# Substitutions in a nanobody designed against a BrnT family toxin

The target, a BrnT family toxin from Thalassospira: MYEWDDSKNKLNAEKHGVAFEQMERFDWDTAFIIPDDRHTELRWFAIGFIGHRVYAVAFAERGDKVRIISLRKANKREQKRYSDVQT

The starting nanobody, numbered sequentially along its chain: QVQLQESGGGVVGPGGSLRLACAFSGRTSGAGTEAWFRQTPGEERDFVAAIQWNNGITSYGDFVEGRFTITRDNAKNTVNLQMNFLKPEDTADYYCAALVIDDDGSPRIYWGQGTQVTVSS

This is the structural model for those sequences.
Amino acid sequence: MYEWDDSKNKLNAEKHGVAFEQMERFDWDTAFIIPDDRHTELRWFAIGFIGHRVYAVAFAERGDKVRIISLRKANKREQKRYSDVQT
Amino acid sequence: QVQLQESGGGVVGPGGSLRLACAFSGRTSGAGTEAWFRQTPGEERDFVAAIQWNNGITSYGDFVEGRFTITRDNAKNTVNLQMNFLKPEDTADYYCAALVIDDDGSPRIYWGQGTQVTVSS
């Protein structure tokens, strides 16, 4: 289902305080999802809940799996964007 | 299994219009995003437009400059791209894609095979 580089997961946990394993709890049903074309590789960006908090995840397609690139708590700008689309 | 089929490509003169359609078949779940991309040989895919499944929010690549409109037709289960004021620079293979949440709650990305748009000078 999900895949990631273990070294990048450790760096993400050190930098952002959340490990990629938390994606098992990500609420895709209410997530806001868009393509992210700021990179040479196509990536996707999603904002959604893990528990009571809104998170931002960057991910890419890898075969039939989703590769997690970064995961962090959503900042104020992203939280507002998420709130606006949820009405 | 989700399947995507593009149609509507062709040859048009500068300033012309084309309407692309992406037929979506298979099981649908809650959240998801449908999008159009384009690719010129030897280059990476460019994001053209996206529409969020459950709320209809759209987004566009900067080069679109208000010329294209993405819409979803639930009755036909299609996503359409209306392209107006076409320029030779818009010549490319156009691909539709869908990010869909599968039965197990995990995201999956599906691609169509592409449809060619040629804007002749």
């Amino acid at each position: 289902m999900y895949e990631w580089d273990d070294s990048k997961n450790k760096l993400n946990a050190e930098k952002h305080g959340v490990a990629f394993e938390q994606m098992e709890r990500f609420d895709w049903d209410t997530a806001f999802i868009i393509p992210d074309d700021r990179h040479t590789e196509l990536r996707w960006f999603a904002i959604g809940f893990i528990g009571h908090r809104v998170y931002a995840v960057a991910f890419a397609e890898r075969g039939d799996k989703v590769r997690i690139i970064s995961l962090r708590k959503a900042n104020k700008r992203e939280q507002k964007r998420y709130s606006d689309v949820q009405t | 299994q989700v399947q995507l089929q593009e149609s509507g490509g062709g040859v048009v003169g500068p300033g012309g219009s084309l309407r692309l359609a992406c037929a979506f078949s298979g099981r649908t779940s809650g959240a998801g995003t449908e999008a159009w991309f384009r690719q010129t040989p030897g280059e990476e895919r460019d994001f053209v437009a996206a529409i969020q499944w459950n709320n209809g929010i759209t987004s566009y690549g900067d080069f679109v400059e208000g010329r294209f409109t993405i819409t979803r037709d639930n009755a036909k289960n299609t996503v359409n791209l209306q392209m107006n004021f076409l320029k030779p620079e818009d010549t490319a293979d156009y691909y539709c894609a869908a990010l869909v949440i599968d039965d197990d709650g995990s995201p999956r990305i599906y691609w169509g095979q592409g449809t060619q748009v040629t804007v002749s000078s």

All structures and effects of substitutions were predicted computationally rather than measured.

## Thr33Lys + Asn54Asp + Ile109Leu

Following Thr33Lys + Asn54Asp + Ile109Leu, the predicted complex was far less stable than that of the starting design, which remained the reference. Binder Thr33, in CDR1, had hydrogen-bonded to the backbone of target Ile33 and, like Ile109 in CDR3, lain against target Trp44. Asn54 in CDR2 had only grazed target Asp29. A long, charged lysine may have fitted poorly there, but the variant could not be placed reliably enough to tell.

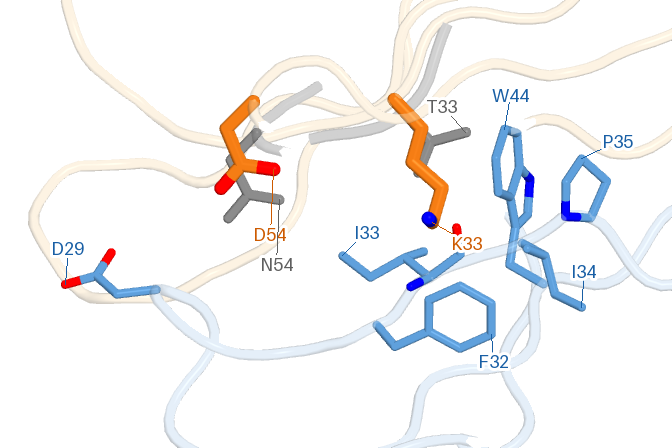
Thr33Lys and Asn54Asp overlaid on the reference pose near target Asp29, Ile33 and Trp44, with old side chains gray, new ones orange and target residues blue. Each close-up shows one of several predicted models, with close polar atoms joined by dashes; the text follows the consensus of the predictions, so the two can differ.

## Gly32Asn

Computationally, the binder carrying Gly32Asn bound more favorably than the reference and replaced it. Glycine at this CDR1 position had made no consistent contact, whereas asparagine hydrogen-bonded to the backbone of target Ala31 and rested against target Ile33. The pose shifted, separating binder Ala31 from target Asp29 and binder Pro107 from target Tyr2. The new polar anchor presumably outweighed those losses.

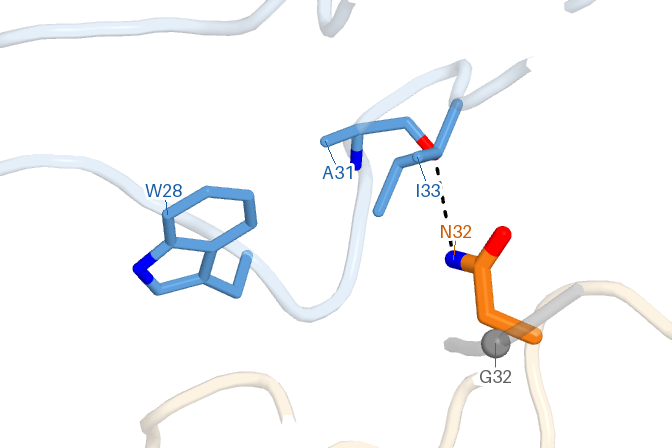
Gly32Asn beside target Trp28, Ala31 and Ile33.

## Gln52Phe + Ser59Tyr + Pro107Phe

Checked in silico, Gln52Phe + Ser59Tyr + Pro107Phe looked like a downgrade. In CDR2, Gln52 had contacted target Phe32 and Ser59 had brushed target Ile34, while Pro107 in CDR3 had nestled against target Trp28 and Val66. Three aromatic rings may have been too bulky, though no dependable binding geometry emerged to show it.

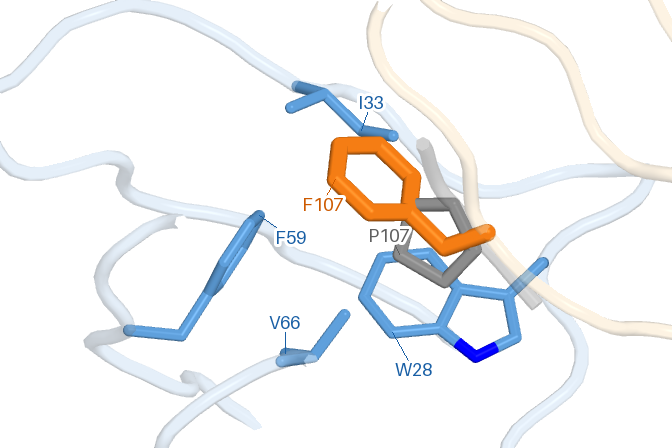
Pro107Phe with target Trp28, Phe59 and Val66.

## Asn32Gln + Ala50Gly + Leu99Tyr + Ser106Gly

When Asn32Gln + Ala50Gly + Leu99Tyr + Ser106Gly was assessed, the binder fell far below the reference in predicted binding. Leu99 in CDR3 had occupied a hydrophobic patch formed by target Ile33, Trp44 and Phe59, where tyrosine might have been too large. The variant also lengthened the binder's Asn32 anchor, removed the Ala50 methyl from beside target Pro35, and altered the lightly engaged Ser106. Its placement was uncertain, and no single cause could be assigned.

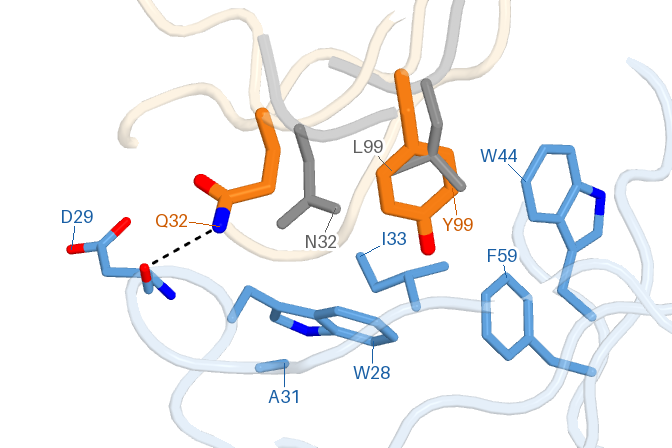
Leu99Tyr and Asn32Gln with target Ala31, Ile33, Trp44 and Phe59.

## Ala50Leu + Gln52Leu + Arg108Ile + Ile109Arg

In the variant Ala50Leu + Gln52Leu + Arg108Ile + Ile109Arg, predicted binding was greatly diminished. Binder Arg108 had lacked a regular partner, but Ala50 and Gln52 had met target Pro35 and Phe32, respectively, and binder Ile109 had leaned on target Trp44 and Glu61. Crowding or burial of a charge could have contributed, although the new contacts could not be modeled with confidence.

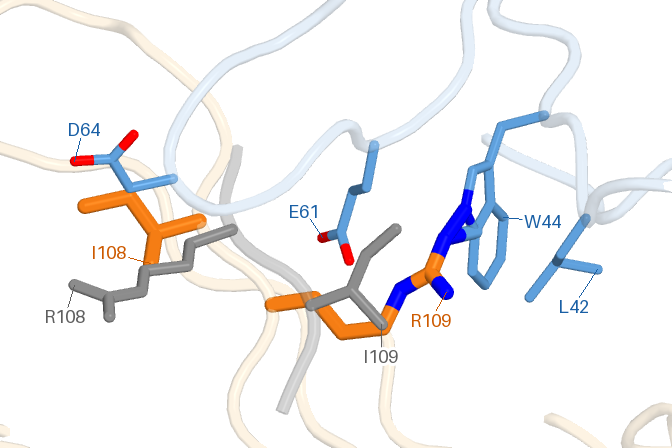
Ile109Arg and Arg108Ile near target Trp44, Glu61 and Asp64.

## Asp104Pro

The modeled complex suggested that Asp104Pro left binding about the same, so the reference kept its aspartate. Proline gave up this CDR3 position's contact with target Met1, while binder Pro107 gained one with target Phe59. Either the changes balanced or neither mattered much.

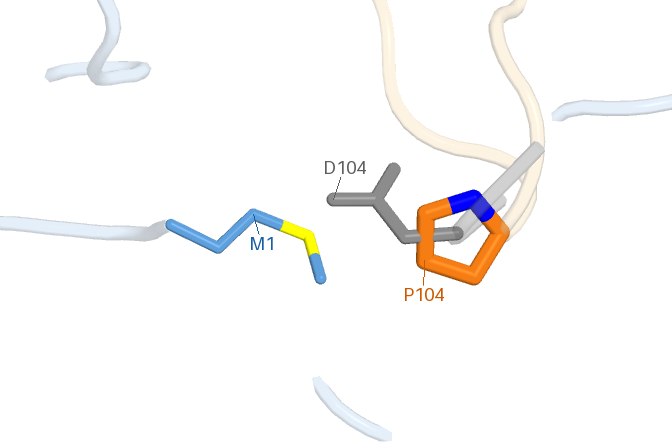
Asp104Pro with target Met1.

## Ile109Lys

Following Ile109Lys, the complex was predicted to be less stable. Lysine formed a salt bridge with target Glu61 but lost the packing against target Trp44, and binder Leu99 parted from target Phe59. Charged groups pay a desolvation cost when they pair, so the bridge probably could not repay the lost hydrophobic contact.

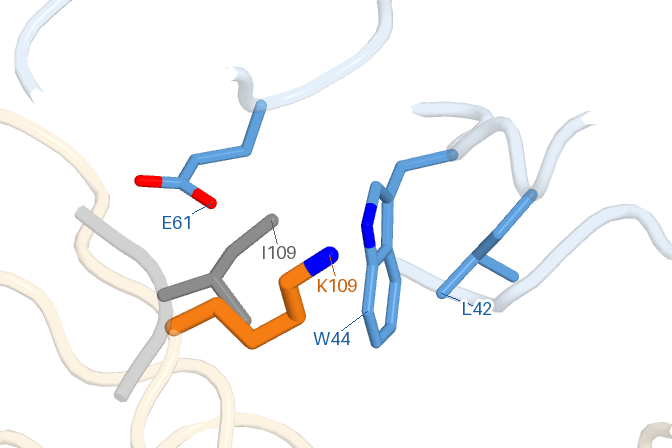
Ile109Lys beside target Leu42, Trp44 and Glu61.

## Thr33Leu + Ala50Ser + Ser59Thr

Computationally, the binder carrying Thr33Leu + Ala50Ser + Ser59Thr bound more favorably and became the reference. Leu33 gave up threonine's hydrogen bond but packed against target Ile33 and Trp44. In CDR2, Ser50 lost touch with target Pro35, while Thr59 reached target Phe32.

Elsewhere, binder Asn32 lost its contacts, but new hydrogen bonds joined binder Gln52 to the backbone of target Ala31, and binder Asp104 and Ser106 to that of target Met1. The gain may have come from this broad rearrangement.

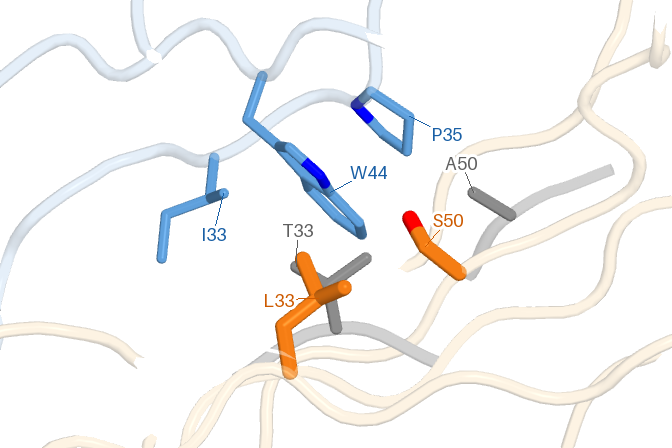
Thr33Leu and Ala50Ser with target Ile33, Pro35 and Trp44.

## Gln52Lys + Thr59Met + Gly105Tyr + Ser106Met

Tested in silico, Gln52Lys + Thr59Met + Gly105Tyr + Ser106Met looked like a severe downgrade. Every new side chain touched the target, yet hydrogen bonds disappeared: from binder Gln52 to the backbone of target Ala31 and Ile33, from binder Gly105 to target Tyr2, and from binder Asp104 and Ser106 to target Met1. Packing by larger residues apparently did not replace those directional interactions.

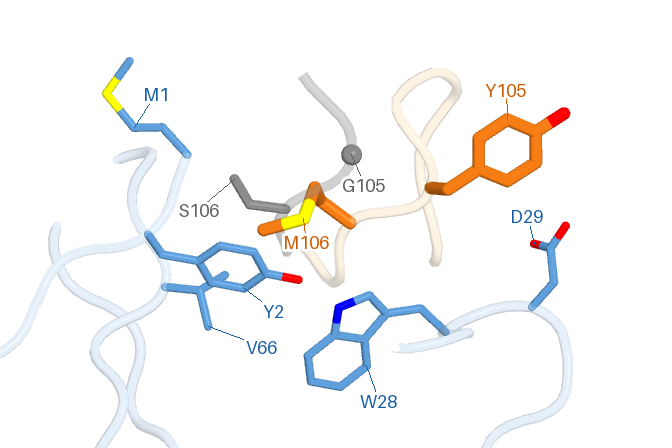
Ser106Met and Gly105Tyr near target Met1, Tyr2, Asp29 and Val66.

## Asn55Ser + Arg108Lys + Ile109Leu

On computational assessment, Asn55Ser + Arg108Lys + Ile109Leu underperformed the reference by a wide margin. Ser55 in CDR2 lost a marginal contact with target Ala31, and Lys108 in CDR3 only skimmed target Asp64, which arginine had packed against. Binder Leu109 still met target Trp44 and Glu61. These modest differences did not explain so large a drop.

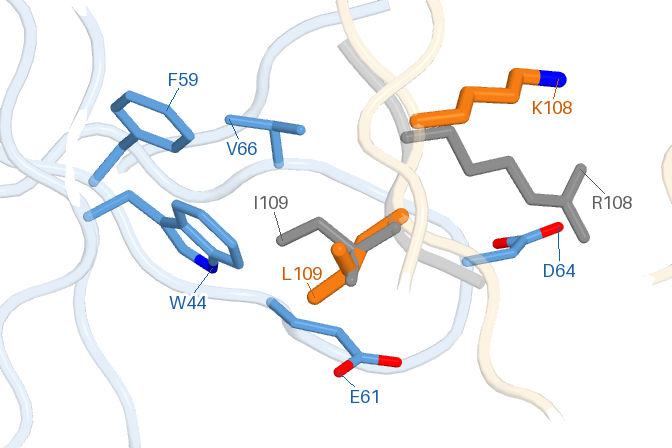
Ile109Leu and Arg108Lys with target Trp44, Glu61 and Asp64.

## Asn54Ile + Ile57Leu + Asp104Gly

The variant Asn54Ile + Ile57Leu + Asp104Gly showed diminished binding in the prediction. Both CDR2 positions kept their partners, with Ile54 grazing target Asp29 and Leu57 lying against target Phe32 and Val85. Binder Gly104 lost aspartate's hydrogen bond to the backbone of target Met1. That loss or a floppier loop may have contributed, but neither was isolated.

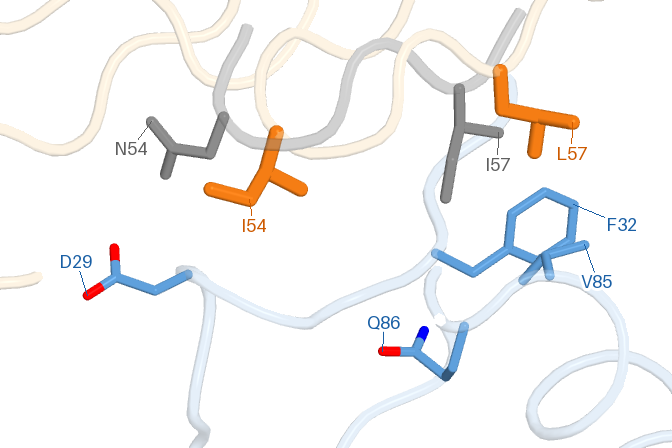
Ile57Leu and Asn54Ile near target Asp29, Phe32 and Val85.

## Leu33Thr + Ile57Ala + Ser106Leu + Ile109Val

The modeled complex suggested that Leu33Thr + Ile57Ala + Ser106Leu + Ile109Val tightened binding, and this variant became the reference. Restored Thr33 again hydrogen-bonded to the backbone of target Ile33. The smaller Ala57 released target Phe32 but kept target Val85, and binder Val109 retained target Trp44 and Glu61. Binder Leu106 lay against target Met1 and Tyr2, suitable neighbors for a nonpolar side chain, though the hydrogen bonds to Met1 were lost.

Binder Asn32 also recovered its contacts, and binder Asn55 gained a hydrogen bond to the backbone of target Val85. Smaller side chains may have let the loops settle closer, but the credit belonged to the set.

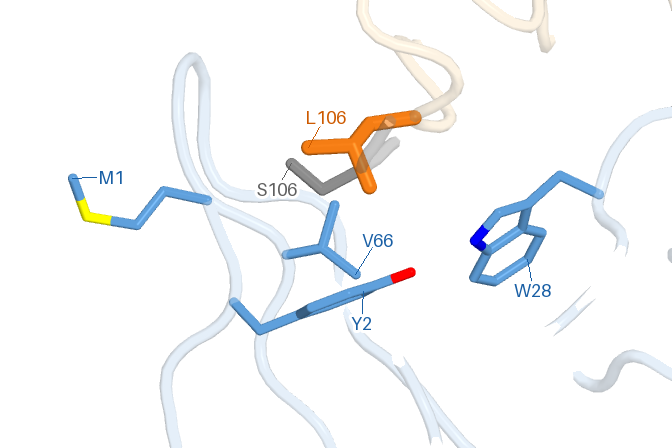
Ser106Leu with target Met1, Tyr2, Trp28 and Val66.

## Ser50Ala + Ile101Leu + Leu106Pro + Pro107Met

Following Ser50Ala + Ile101Leu + Leu106Pro + Pro107Met, the computed complex was far less stable. In CDR3, Pro106 kept leucine's partners, but Leu101 lost target Trp28 and Met107 lost target Phe59 and Val66. Binder Ala50 scarcely reached target Pro35. Moving the proline may have reshaped the loop, at a cost that new contacts from binder Asn32 and Phe37 did not offset.

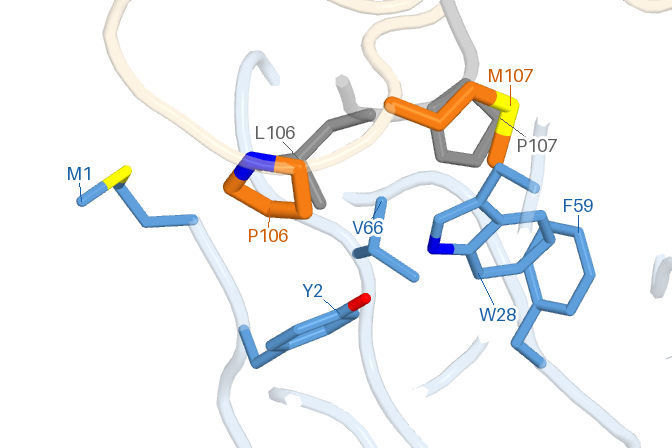
Leu106Pro and Pro107Met near target Tyr2, Trp28, Phe59 and Val66.

## Gln52Val + Asn55Ser + Val109Ile

Computationally, the binder carrying Gln52Val + Asn55Ser + Val109Ile bound less favorably than the reference. All three positions kept their packing partners, but the shorter Val52 and Ser55 lost hydrogen bonds to the target backbone at Ile33 and Val85, respectively. Removing the CDR2 amides was a plausible cause, though the added bulk of binder Ile109 could not be excluded.

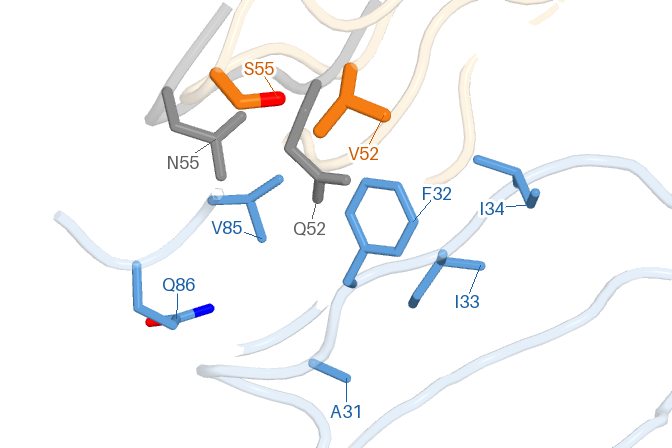
Gln52Val and Asn55Ser with target Phe32, Ile33 and Val85.

## Ile101Tyr

Checked in silico, Ile101Tyr looked like a step down. The CDR3 tyrosine kept contact with target Trp28, hydrogen-bonded to its backbone and reached target Ile33, while binder Thr59 gained a hydrogen bond to target Arg81. These added contacts left the decline unexplained.

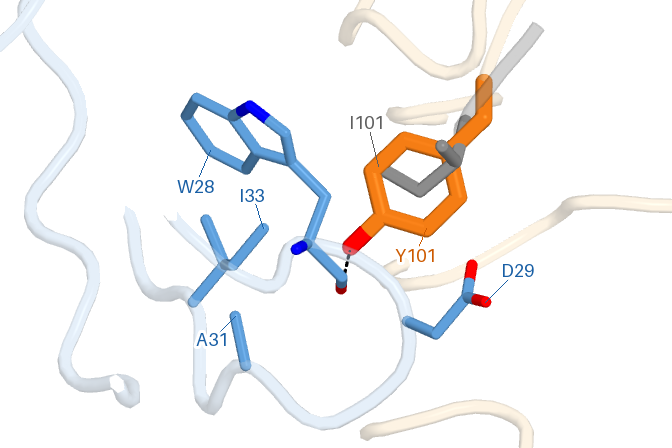
Ile101Tyr beside target Trp28 and Ile33.

## Val109Asn

When Val109Asn was assessed, the binder trailed the reference in predicted binding. Asparagine kept both neighbors, hydrogen-bonding to target Trp44 and, through its backbone, to target Glu61. Binder Thr59 and Arg108 gained hydrogen bonds too. As with lysine, stripping water from a polar group here may have cost more than the new bonds returned.

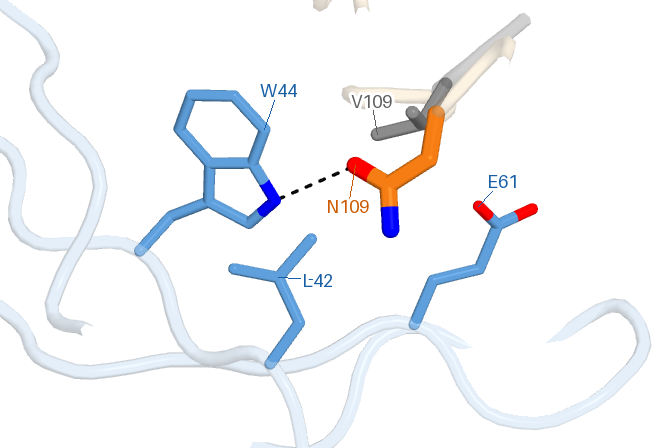
Val109Asn with target Leu42, Trp44 and Glu61.

## The final design and what the predictions favored

The best design came from Leu33Thr + Ile57Ala + Ser106Leu + Ile109Val. It differed from the start by Gly32Asn + Ala50Ser + Ile57Ala + Ser59Thr + Ser106Leu + Ile109Val and was predicted to bind far better, with a confidently modeled interface.

Its sequence: QVQLQESGGGVVGPGGSLRLACAFSGRTSGANTEAWFRQTPGEERDFVASIQWNNGATTYGDFVEGRFTITRDNAKNTVNLQMNFLKPEDTADYYCAALVIDDDGLPRVYWGQGTQVTVSS

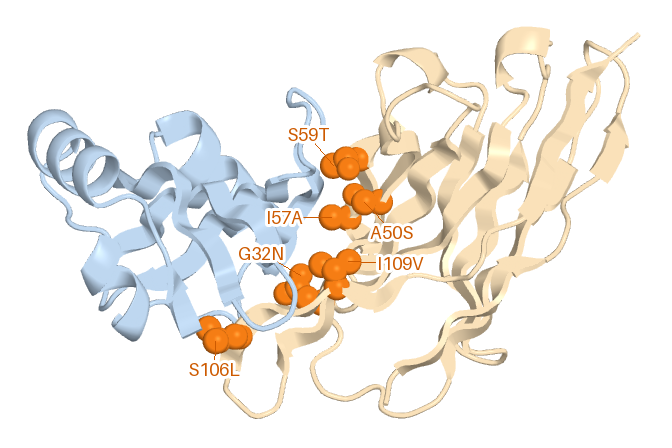
The final complex, with the target pale blue, the binder pale orange and side chains that differ from the start as orange spheres.

The predictions favored neutral polar side chains that could reach the target's backbone: binder Asn32 at target Ala31, binder Thr33 and Gln52 at target Ile33, and binder Asn55 at target Val85. Only Asn32 was tested alone, and position 33 also accommodated leucine.

In CDR3 they favored nonpolar packing, with Leu99, Ile101, Leu106, Pro107 and Val109 covering a surface that included target Tyr2, Trp28, Trp44 and Phe59. The binder's framework residues Phe37, Phe47 and Trp111, never varied, extended that packing over target Pro35 and Leu42.

They disfavored lysine or asparagine at binder position 109 and tyrosine at 101, despite the extra polar contacts. Less certainly, because the substitutions came in groups, they disfavored leucine at 109 and replacing Gln52 or Pro107. Overall, the preferred binder paired hydrogen bonds to the target's backbone with aliphatic side chains against its aromatic rings.